The target is a transposase from Cyanobacteriota.

Target sequence: MYNHGFRSVYRLNAHIVLVVKYRRKAINAEILNRLKEIITDTLQKWDCTLLEFNGEADHVHLLIDYKPDKPLSTLIGNIKTVSSRLIPKEFPWLAKKYFDNKPYFWTGAYFVASCGGVTVEQLKNYVENL

Starting minibinder sequence: MSEEAKELVKEMIELLVELIELEIKRRIEKGLLKKGDIAPPTFFHEVESEEEAKESEKRLEEAEKRLEKFAEKYGLKMKFEVKIPFAQ

Predicted starting complex, target first:
């Protein structure tokens, strides 16, 4: 039983890496900009924030601010689903050039690292000084 | 299933370890982490194959050792959490 303030109510930072299917070098400057727009919009709908966004030809790195009450795997799944629908539609030449005429984009695997955040006890102390 | 999959896992885990180290340094600089605090990094890699899972386990064990040395340098305690679930 945790009666002395042990619980987690805070915002977290998470580093997420998404990788292009087959590690194709498919991301150019236009696609990277569209990915940033799509991901920013998706995160805002989840009450999350895109803090940093970087890309190479075959992967992107996101730094996001999210709340611990959001299932991160579901959020990442939604990001992948929305971008995998929109990017091949908006850049139809990708399928022929990189994906064997299929509307692929991301591989199924992804990576996350998080460093934790402020505990509920630390947050309570901060609020009490308002 | 190739050396490409192993290299991918290695590269991305190394990238994330560097980013976690930078984030911890930033928190120390801002006074959000102090000597004796717990730095609880969580690593999560959703894999598509047993080969990816085995490589991820290997690389995350190496990452844990690296981050323990990093934490000792700054007087922090590390409490690692690692999850390597299969997709679907």
């Amino acid at each position: 039983m945790y009666n002395h303030g042990f619980r987690s109510v805070y915002r977290l930072n998470a580093h997420i890496v998404l990788v292009v299917k087959y590690r194709r070098k498919a991301i150019n400057a236009e696609i990277l900009n569209r990915l940033k727009e799509i991901i920013t919009d998706t995160l805002q709908k989840w009450d999350c924030t895109l803090l940093e966004f970087n890309g190479e030809a075959d992967h992107v790195h996101l730094l996001i601010d999210y709340k611990p009450d959001k299932p991160l795997s579901t959020l990442i799944g939604n990001i992948k689903t929305v971008s995998s629908r929109l990017i091949p539609k908006e850049f139809p030449w990708l399928a022929k050039k990189y994906f064997d005429n299929k509307p692929y984009f991301w591989t199924g695997a992804y990576f996350v690292a998080s460093c934790g955040g402020v505990t509920v006890e630390q947050l309570k102390n901060y609020v009490e000084n308002l | 299933m190739s050396e490409e999959a192993k290299e991918l896992v290695k590269e991305m885990i190394e990238l994330l370890v560097e980013l976690i180290e930078l984030e911890i340094k930033r928190r120390i600089e801002k006074g959000l982490l102090k000597k004796g605090d717990i730095a609880p990094p969580t690593f999560f890699h959703e894999v598509e194959s047993e080969e990816e899972a085995k490589e991820s386990e290997k690389r995350l064990e190496e990452a844990e050792k690296r981050l323990e040395k990093f934490a000792e340098k700054y007087g922090l305690k590390m409490k690692f959490e690692v999850k390597i679930p299969f997709a679907q």

Every structure and effect described here comes from computational prediction, not from measurement.

## Variant 1

Would changing the binder's Leu8 to Tyr and Glu48 to Tyr help or hurt the interaction?

Result: It is predicted to hurt badly. In the parent sequence (the best design so far), Leu8 on the first helix rests against target Val19 and Arg23, while Glu48, in a loop, hydrogen-bonds to target Thr107 and the Gly108 backbone. Bulky rings may not suit these sites, but the variant cannot be placed reliably on the target, so its contacts are unknown. Neither change is kept.

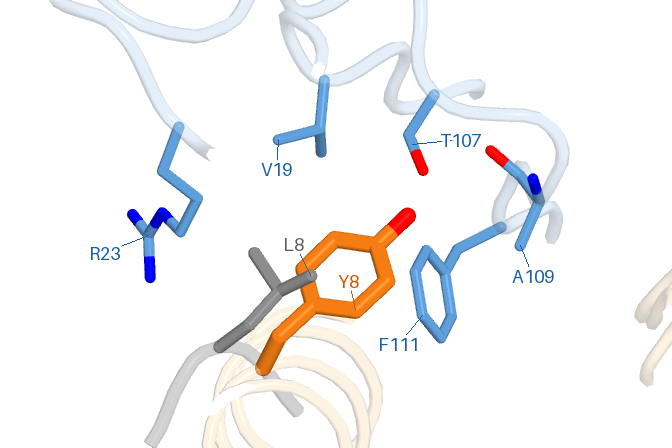
Leu8 to Tyr near target Val19, Arg23 and Phe111, with the old side chain gray, the new one orange and target residues blue. Here and below, any dashes link polar atoms that lie close in one sampled model; the text counts only contacts that most of the models share.

## Variant 2

Does changing the binder's Glu23 to Asn weaken binding?

Result: Yes, predicted binding is far weaker. From the first helix, Glu23 hydrogen-bonds to target Asn13 and His15. The shorter, neutral Asn only leans on His15, probably for lack of reach. The binder also shifts, losing contacts with target Ser114 and Cys115. Glu23 stays.

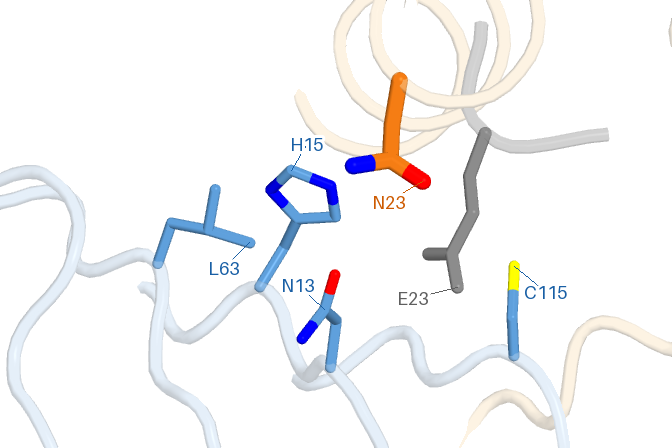
Glu23 to Asn beside target Asn13, His15, Leu63 and Cys115.

## Variant 3

Is changing the binder's Leu16 to Ile, Leu19 to Gln and Glu48 to Arg likely to hurt the interaction?

Result: Yes, a large loss is predicted. On the first helix, Leu16 nestles among target His15, Val17 and Phe111 through Ala113, and Leu19 meets target His15 and His61. Branching near the backbone at 16, polarity at 19 or charge reversal at the hydrogen-bonding position 48 could each be harmful. No dependable complex emerges to explain the loss, and all three are dropped.

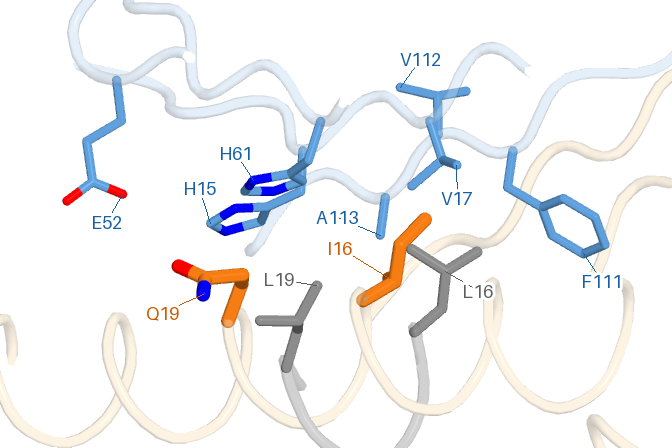
Leu16 to Ile and Leu19 to Gln near target His15, Val17, His61 and Phe111.

## Variant 4

Would changing the binder's Pro41 to Ile and Glu46 to Val help or hurt?

Result: It is predicted to help. Both sit on the binder's first strand. Pro41 only grazes target Ser114 and Cys115, whereas Ile41 packs against Cys115. Val46 gives up a side-chain hydrogen bond to target Tyr110 but retains the backbone bond and the packing. Ile and Val are beta-branched residues that favor strands, so they may steady the pairing with the target's strand, though their separate effects are unknown. Both enter the parent sequence.

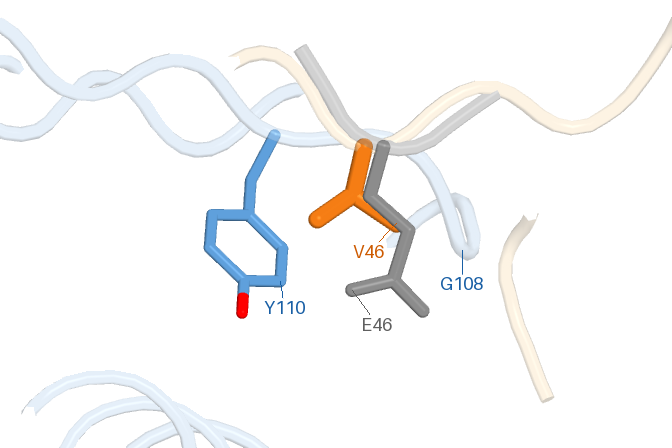
Glu46 to Val beside target Gly108 and Tyr110.

## Variant 5

Does changing the binder's Arg27 to Lys and Thr42 to Glu weaken binding?

Result: No, predicted binding looks unaffected. On the first helix, Lys27 keeps arginine's hydrogen bond to the target Cys115 backbone, although packing there and a bond to target Gly116 disappear. On the strand, Glu42 preserves the backbone pairing with target Ser114. The parent sequence is unchanged.

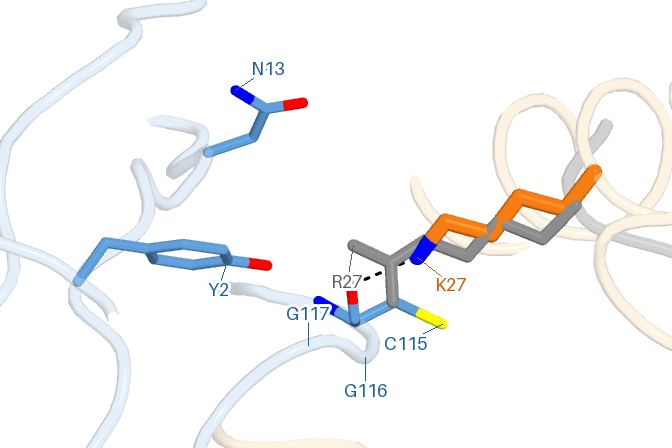
Arg27 to Lys near target Cys115, Gly116 and Gly117.

## Variant 6

Is changing the binder's Ile38 to Lys and Glu52 to Tyr likely to hurt the interaction?

Result: Yes, it is expected to hurt greatly. Ile38 on the first strand just brushes target Val120, as Glu52 on the second helix does target Ala109. Neither replacement holds a contact. The binder shifts, gaining some packing through Met12 and Leu15 but losing Leu8's packing and the salt bridge from Glu11 to target Arg23. The local contacts do not explain this movement. Both changes are discarded.

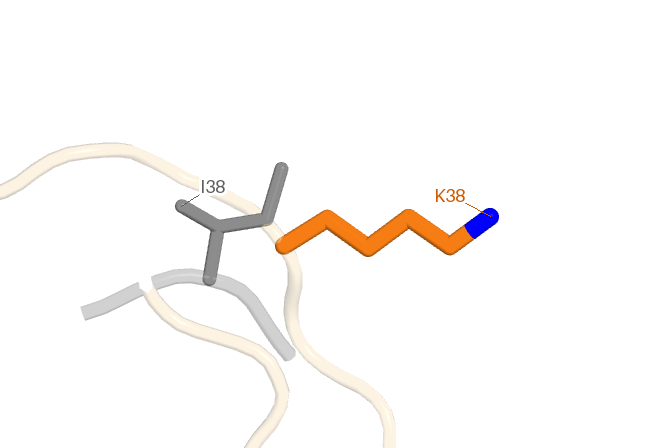
Ile38 to Lys, with the old binder overlaid on the new pose and no target residue near enough to draw.

## Variant 7

Would changing only the binder's Thr42 to Glu help or hurt?

Result: Neither, according to the prediction. Both residues hydrogen-bond to target Ser114 through the backbone, which probably explains why the side chain matters little. Thr42 stays.

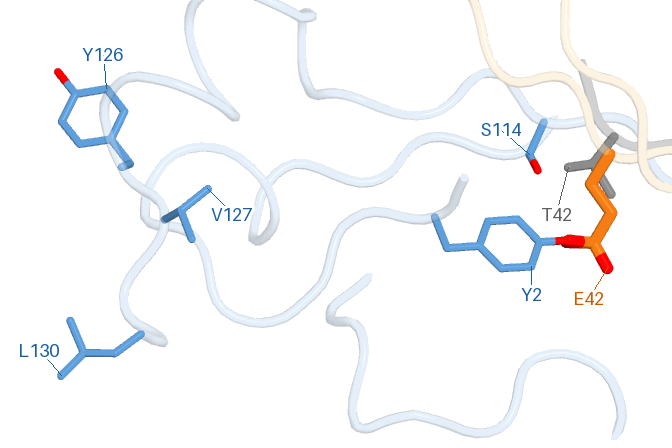
Thr42 to Glu near target Tyr2, Ser114 and Tyr126.

## Variant 8

Does changing the binder's Met12 to Trp, Glu48 to Ala and Lys79 to Trp weaken binding?

Result: Yes, modelled binding falls sharply. On the first helix, Trp12 meets the same target residues as Met12, namely Val17, His59 and Phe111. Ala48 loses the loop's hold on target Thr107 through Ala109, while Trp79 on the second strand gains a contact with target Leu123. Lost hydrogen bonds at 48 and crowding at 12 are both plausible causes. None of the changes is kept.

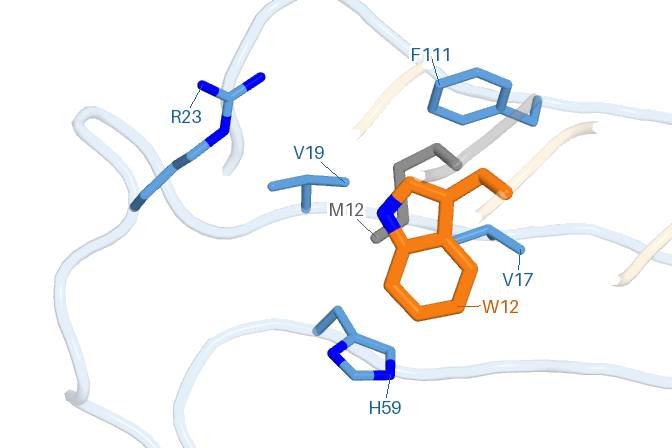
Met12 to Trp among target Val17, His59 and Phe111.

## Variant 9

Is changing the binder's Glu23 to Tyr likely to hurt the interaction?

Result: No, the predicted interaction stays about the same. In the model of the current parent sequence, Glu23 makes only glancing contact. Tyr23 hydrogen-bonds to target Asn13 and packs against Asn13, His15, Leu63 and Cys115. Binder Met12 and Leu15 gain packing too, but Arg27 lets go of target Cys115, perhaps offsetting the gains. Glu23 is retained.

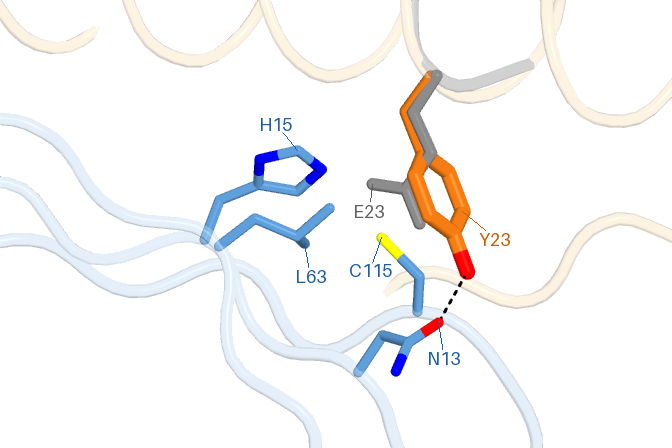
Glu23 to Tyr near target Asn13, His15, Leu63 and Cys115, with the old binder overlaid on the new pose.

## Variant 10

Would changing the binder's Met12 to Gln and His45 to Trp help or hurt?

Result: It hurts severely in the prediction. Gln12 still touches target Val17 and Phe111 but loses His59. On the first strand, Trp45 lies against Phe111 as histidine does, while binder Ile13 loses that ring and Ala87 gains target Gly108. A polar amide in a largely hydrophobic patch, or extra bulk beside Phe111, could be responsible. The parent sequence stands.

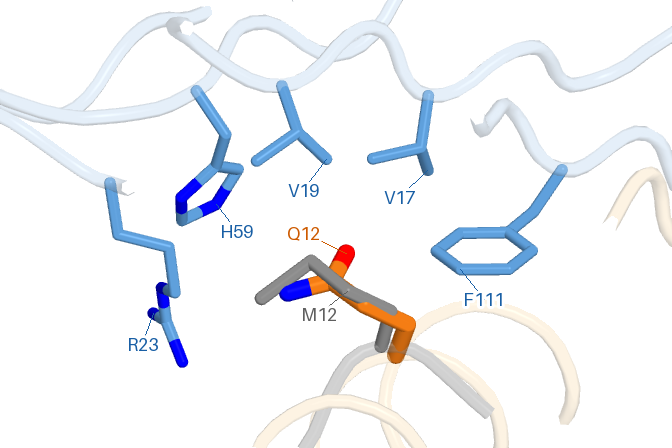
Met12 to Gln among target Val17, His59 and Phe111.

## Variant 11

Does changing the binder's Leu32 to Ile weaken binding?

Result: No, computed binding is essentially unchanged. Neither residue makes lasting contact with the target from this loop, so the interface probably feels little of such a conservative swap. Leu32 stays.

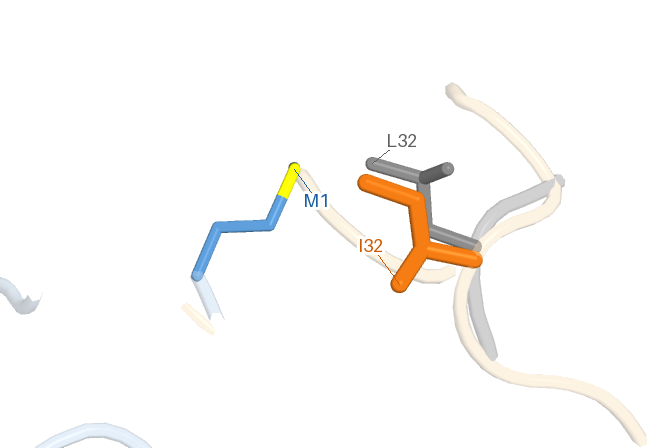
Leu32 to Ile near target Met1, with the old binder overlaid on the new pose.

## Variant 12

Is changing the binder's His45 to Asn likely to hurt the interaction?

Result: No, it is actually predicted to help. Asn45 still lies against target Phe111, but the surrounding packing rearranges. Binder Leu8 and Val9 now reach Phe111 and Met12 reaches target Val19, while binder Ile13 leaves Phe111 and Leu16 leaves target Val17. The smaller side chain may let the start of the helix settle around the aromatic ring. Asn45 joins the parent sequence.

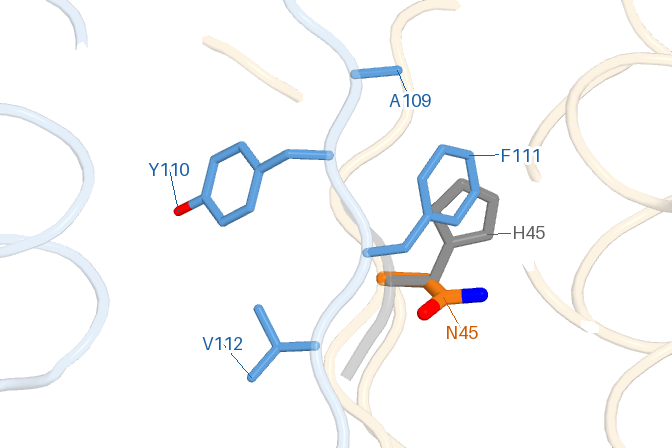
His45 to Asn beside target Ala109, Tyr110, Phe111 and Val112.

## Variant 13

With Asn45 in place, would changing the binder's Thr42 to Glu help or hurt?

Result: Neither, as modelled. The backbone hydrogen bond to target Ser114 persists, and the added carboxylate finds no steady target partner. The change is not carried forward.

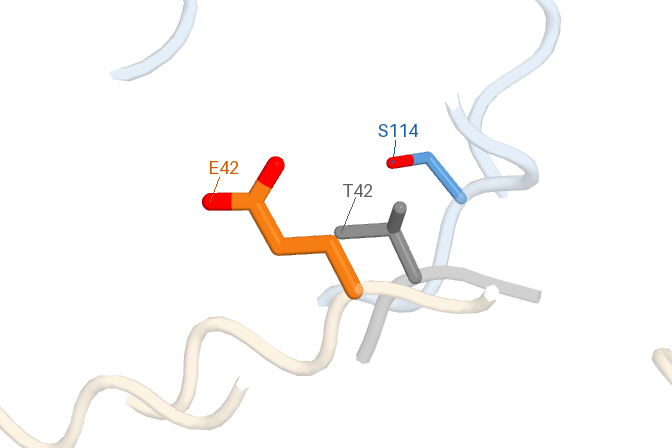
Thr42 to Glu beside target Ser114.

## Variant 14

Does changing only the binder's Arg27 to Lys weaken binding?

Result: No, predicted binding holds about level. Arg27 packs against target Cys115, whereas Lys27 merely skims Cys115 and Gly116, and binder Leu16 regains target Val17. Arginine's particular contacts therefore seem dispensable, but Arg27 remains in the parent sequence.

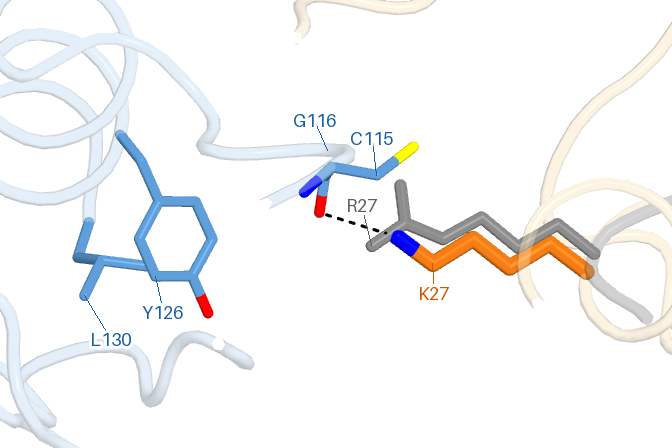
Arg27 to Lys near target Cys115 and Gly116.

## Variant 15

Is changing the binder's Glu11 to Asp, Ile13 to Asn and Phe44 to Thr likely to hurt the interaction?

Result: No, it is expected to help. On the first helix, the shorter Asp11 keeps the salt bridge to target Arg23 and adds packing against it. Binder Asn13 lightly touches target Phe111, where Ile13 has no lasting contact. On the strand, Thr44 sheds phenylalanine's packing with target Ser73, Tyr110 and Val112 but keeps the backbone bond to Val112.

Elsewhere, binder Ile20 gains target Ser114, while Val9 and Ala87 lose contacts. A snugger salt bridge, less exposed hydrophobic surface or threonine's preference for strands might contribute, but no variant separates them. All three enter the parent sequence.

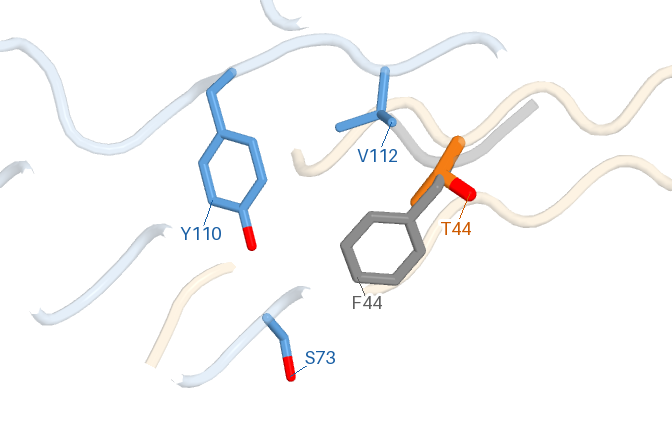
Phe44 to Thr beside target Ser73, Tyr110 and Val112.

## Variant 16

Would changing the binder's Ile38 to Val and Glu52 to Met help or hurt?

Result: Neither, by prediction. Ile38 now has no steady contact, and Val38 only brushes target Thr119 and Gln122. Met52 turns a marginal contact with target Ala109 into packing, apparently too peripheral to matter. Neither change is kept.

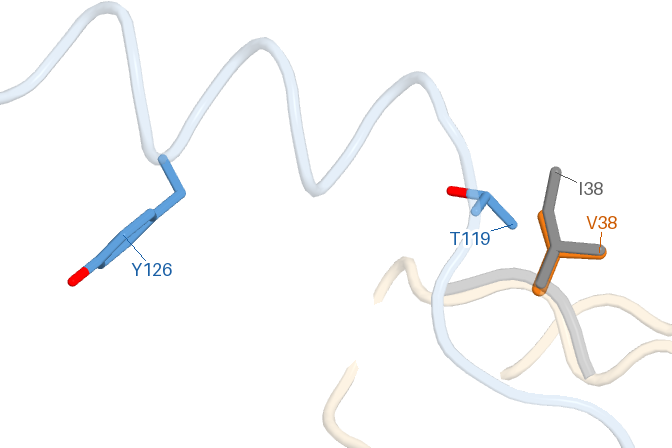
Ile38 to Val near target Thr119 and Tyr126.

## Variant 17

Does changing the binder's Leu8 to Trp and Ile38 to Glu weaken binding?

Result: Yes, predicted binding weakens. Trp8 keeps leucine's contacts with target Val19, Arg23 and Phe111 and adds Thr107, while position 38 stays clear of the target. These contacts do not account for the loss. The large ring may fit awkwardly, or a charge at 38 may unsettle the binder itself. Both changes are dropped.

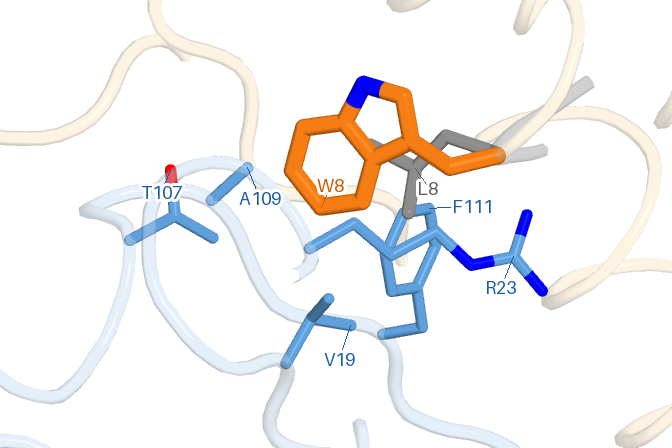
Leu8 to Trp near target Val19, Arg23, Thr107 and Phe111.

## Variant 18

Is changing only the binder's Met12 to Trp likely to hurt the interaction?

Result: Yes, it is predicted to hurt. Trp12 retains target Val17, Val19, His59 and Phe111 and also reaches Arg23. However, binder Asp11 stops packing against Arg23, and binder Leu15 loses Val17. The rigid ring seems to displace neighbors where flexible methionine fits among them. Met12 stays.

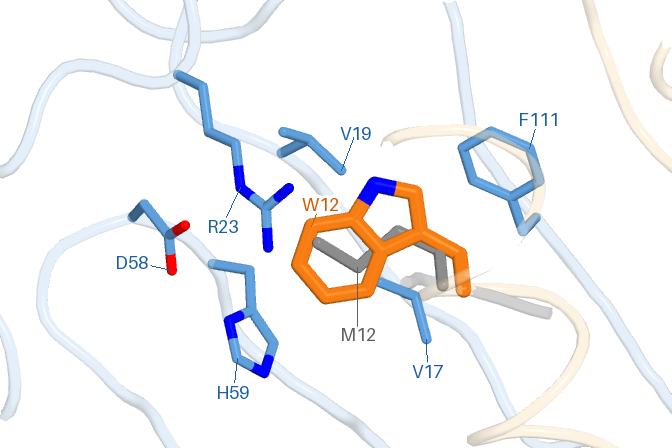
Met12 to Trp among target Val17, Val19, Arg23, His59 and Phe111.

## Variant 19

Would changing the binder's Met12 to Ile, Leu19 to Ala and Glu52 to Arg help or hurt?

Result: It is predicted to hurt a great deal. Ile12 no longer reaches target Val19, and Ala19 keeps target His15 but loses His61. Arg52, like the glutamate it replaces, hardly meets target Ala109. Binder Leu15 trades target Val17 for His61, and Asp11 and Leu16 lose some packing. A less well filled helix face is a likely cause, though no single change can be blamed. None is kept.

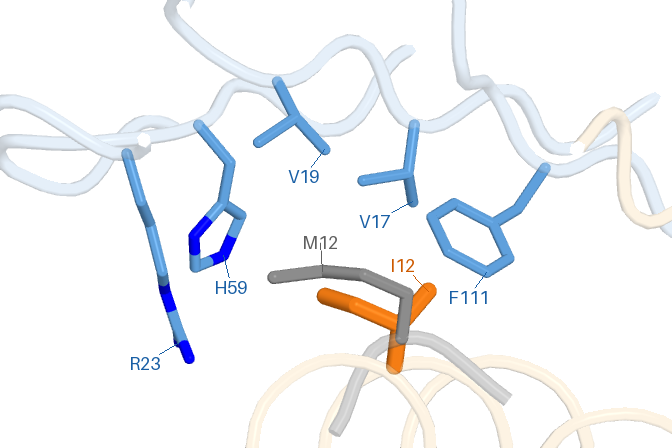
Met12 to Ile among target Val17, Val19, His59 and Phe111.

## What the predictions favor

The best design is Variant 15, which is predicted to bind far better than the start. It carries Glu11 to Asp, Ile13 to Asn, Pro41 to Ile, Phe44 to Thr, His45 to Asn and Glu46 to Val.

Final sequence: MSEEAKELVKDMNELLVELIELEIKRRIEKGLLKKGDIAPITFTNVVESEEEAKESEKRLEEAEKRLEKFAEKYGLKMKFEVKIPFAQ

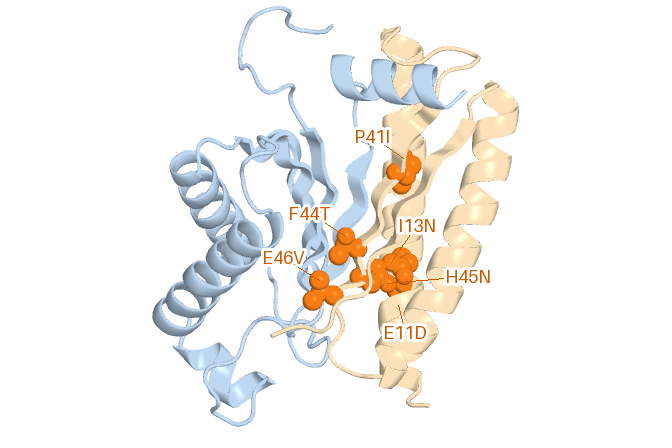
The final complex, with the target pale blue, the binder pale orange and side chains that differ from the start as orange spheres.

The predictions favor a helix that covers the target's strands with medium-sized hydrophobic side chains. Binder Leu8, Met12, Leu15 and Leu16 cover the patch formed by target Val17, Val19 and Phe111, while binder Leu19 and Ile20 extend the contact to target His15, His61 and Ala113. Polar residues border this face: binder Asp11 pairs with target Arg23, and binder Arg26 with target Glu52. Binder position 23 appears to need the reach of Glu or Tyr, and position 27 accepts Arg or Lys.

They also favor a binder strand that pairs backbone to backbone with target Tyr110, Val112, Ser114 and Gly116. The best design has beta-branched residues at 41, 42, 44 and 46, although Glu serves equally at 42, and a compact Asn at 45 beside target Phe111. Beyond the strand, binder Glu48 hydrogen-bonds to the target loop at Thr107 and Gly108. Every variant replacing it fares far worse, though always alongside other changes.

The clearest things to avoid in the binder are Trp at 12 and Asn at 23. Combined changes also cast doubt on aromatic rings at 8, polar or smaller residues at 12 and 19, and charges at 38. Overall, the predictions favor side chains that fit together around target Phe111 over larger ones that simply touch more of the target.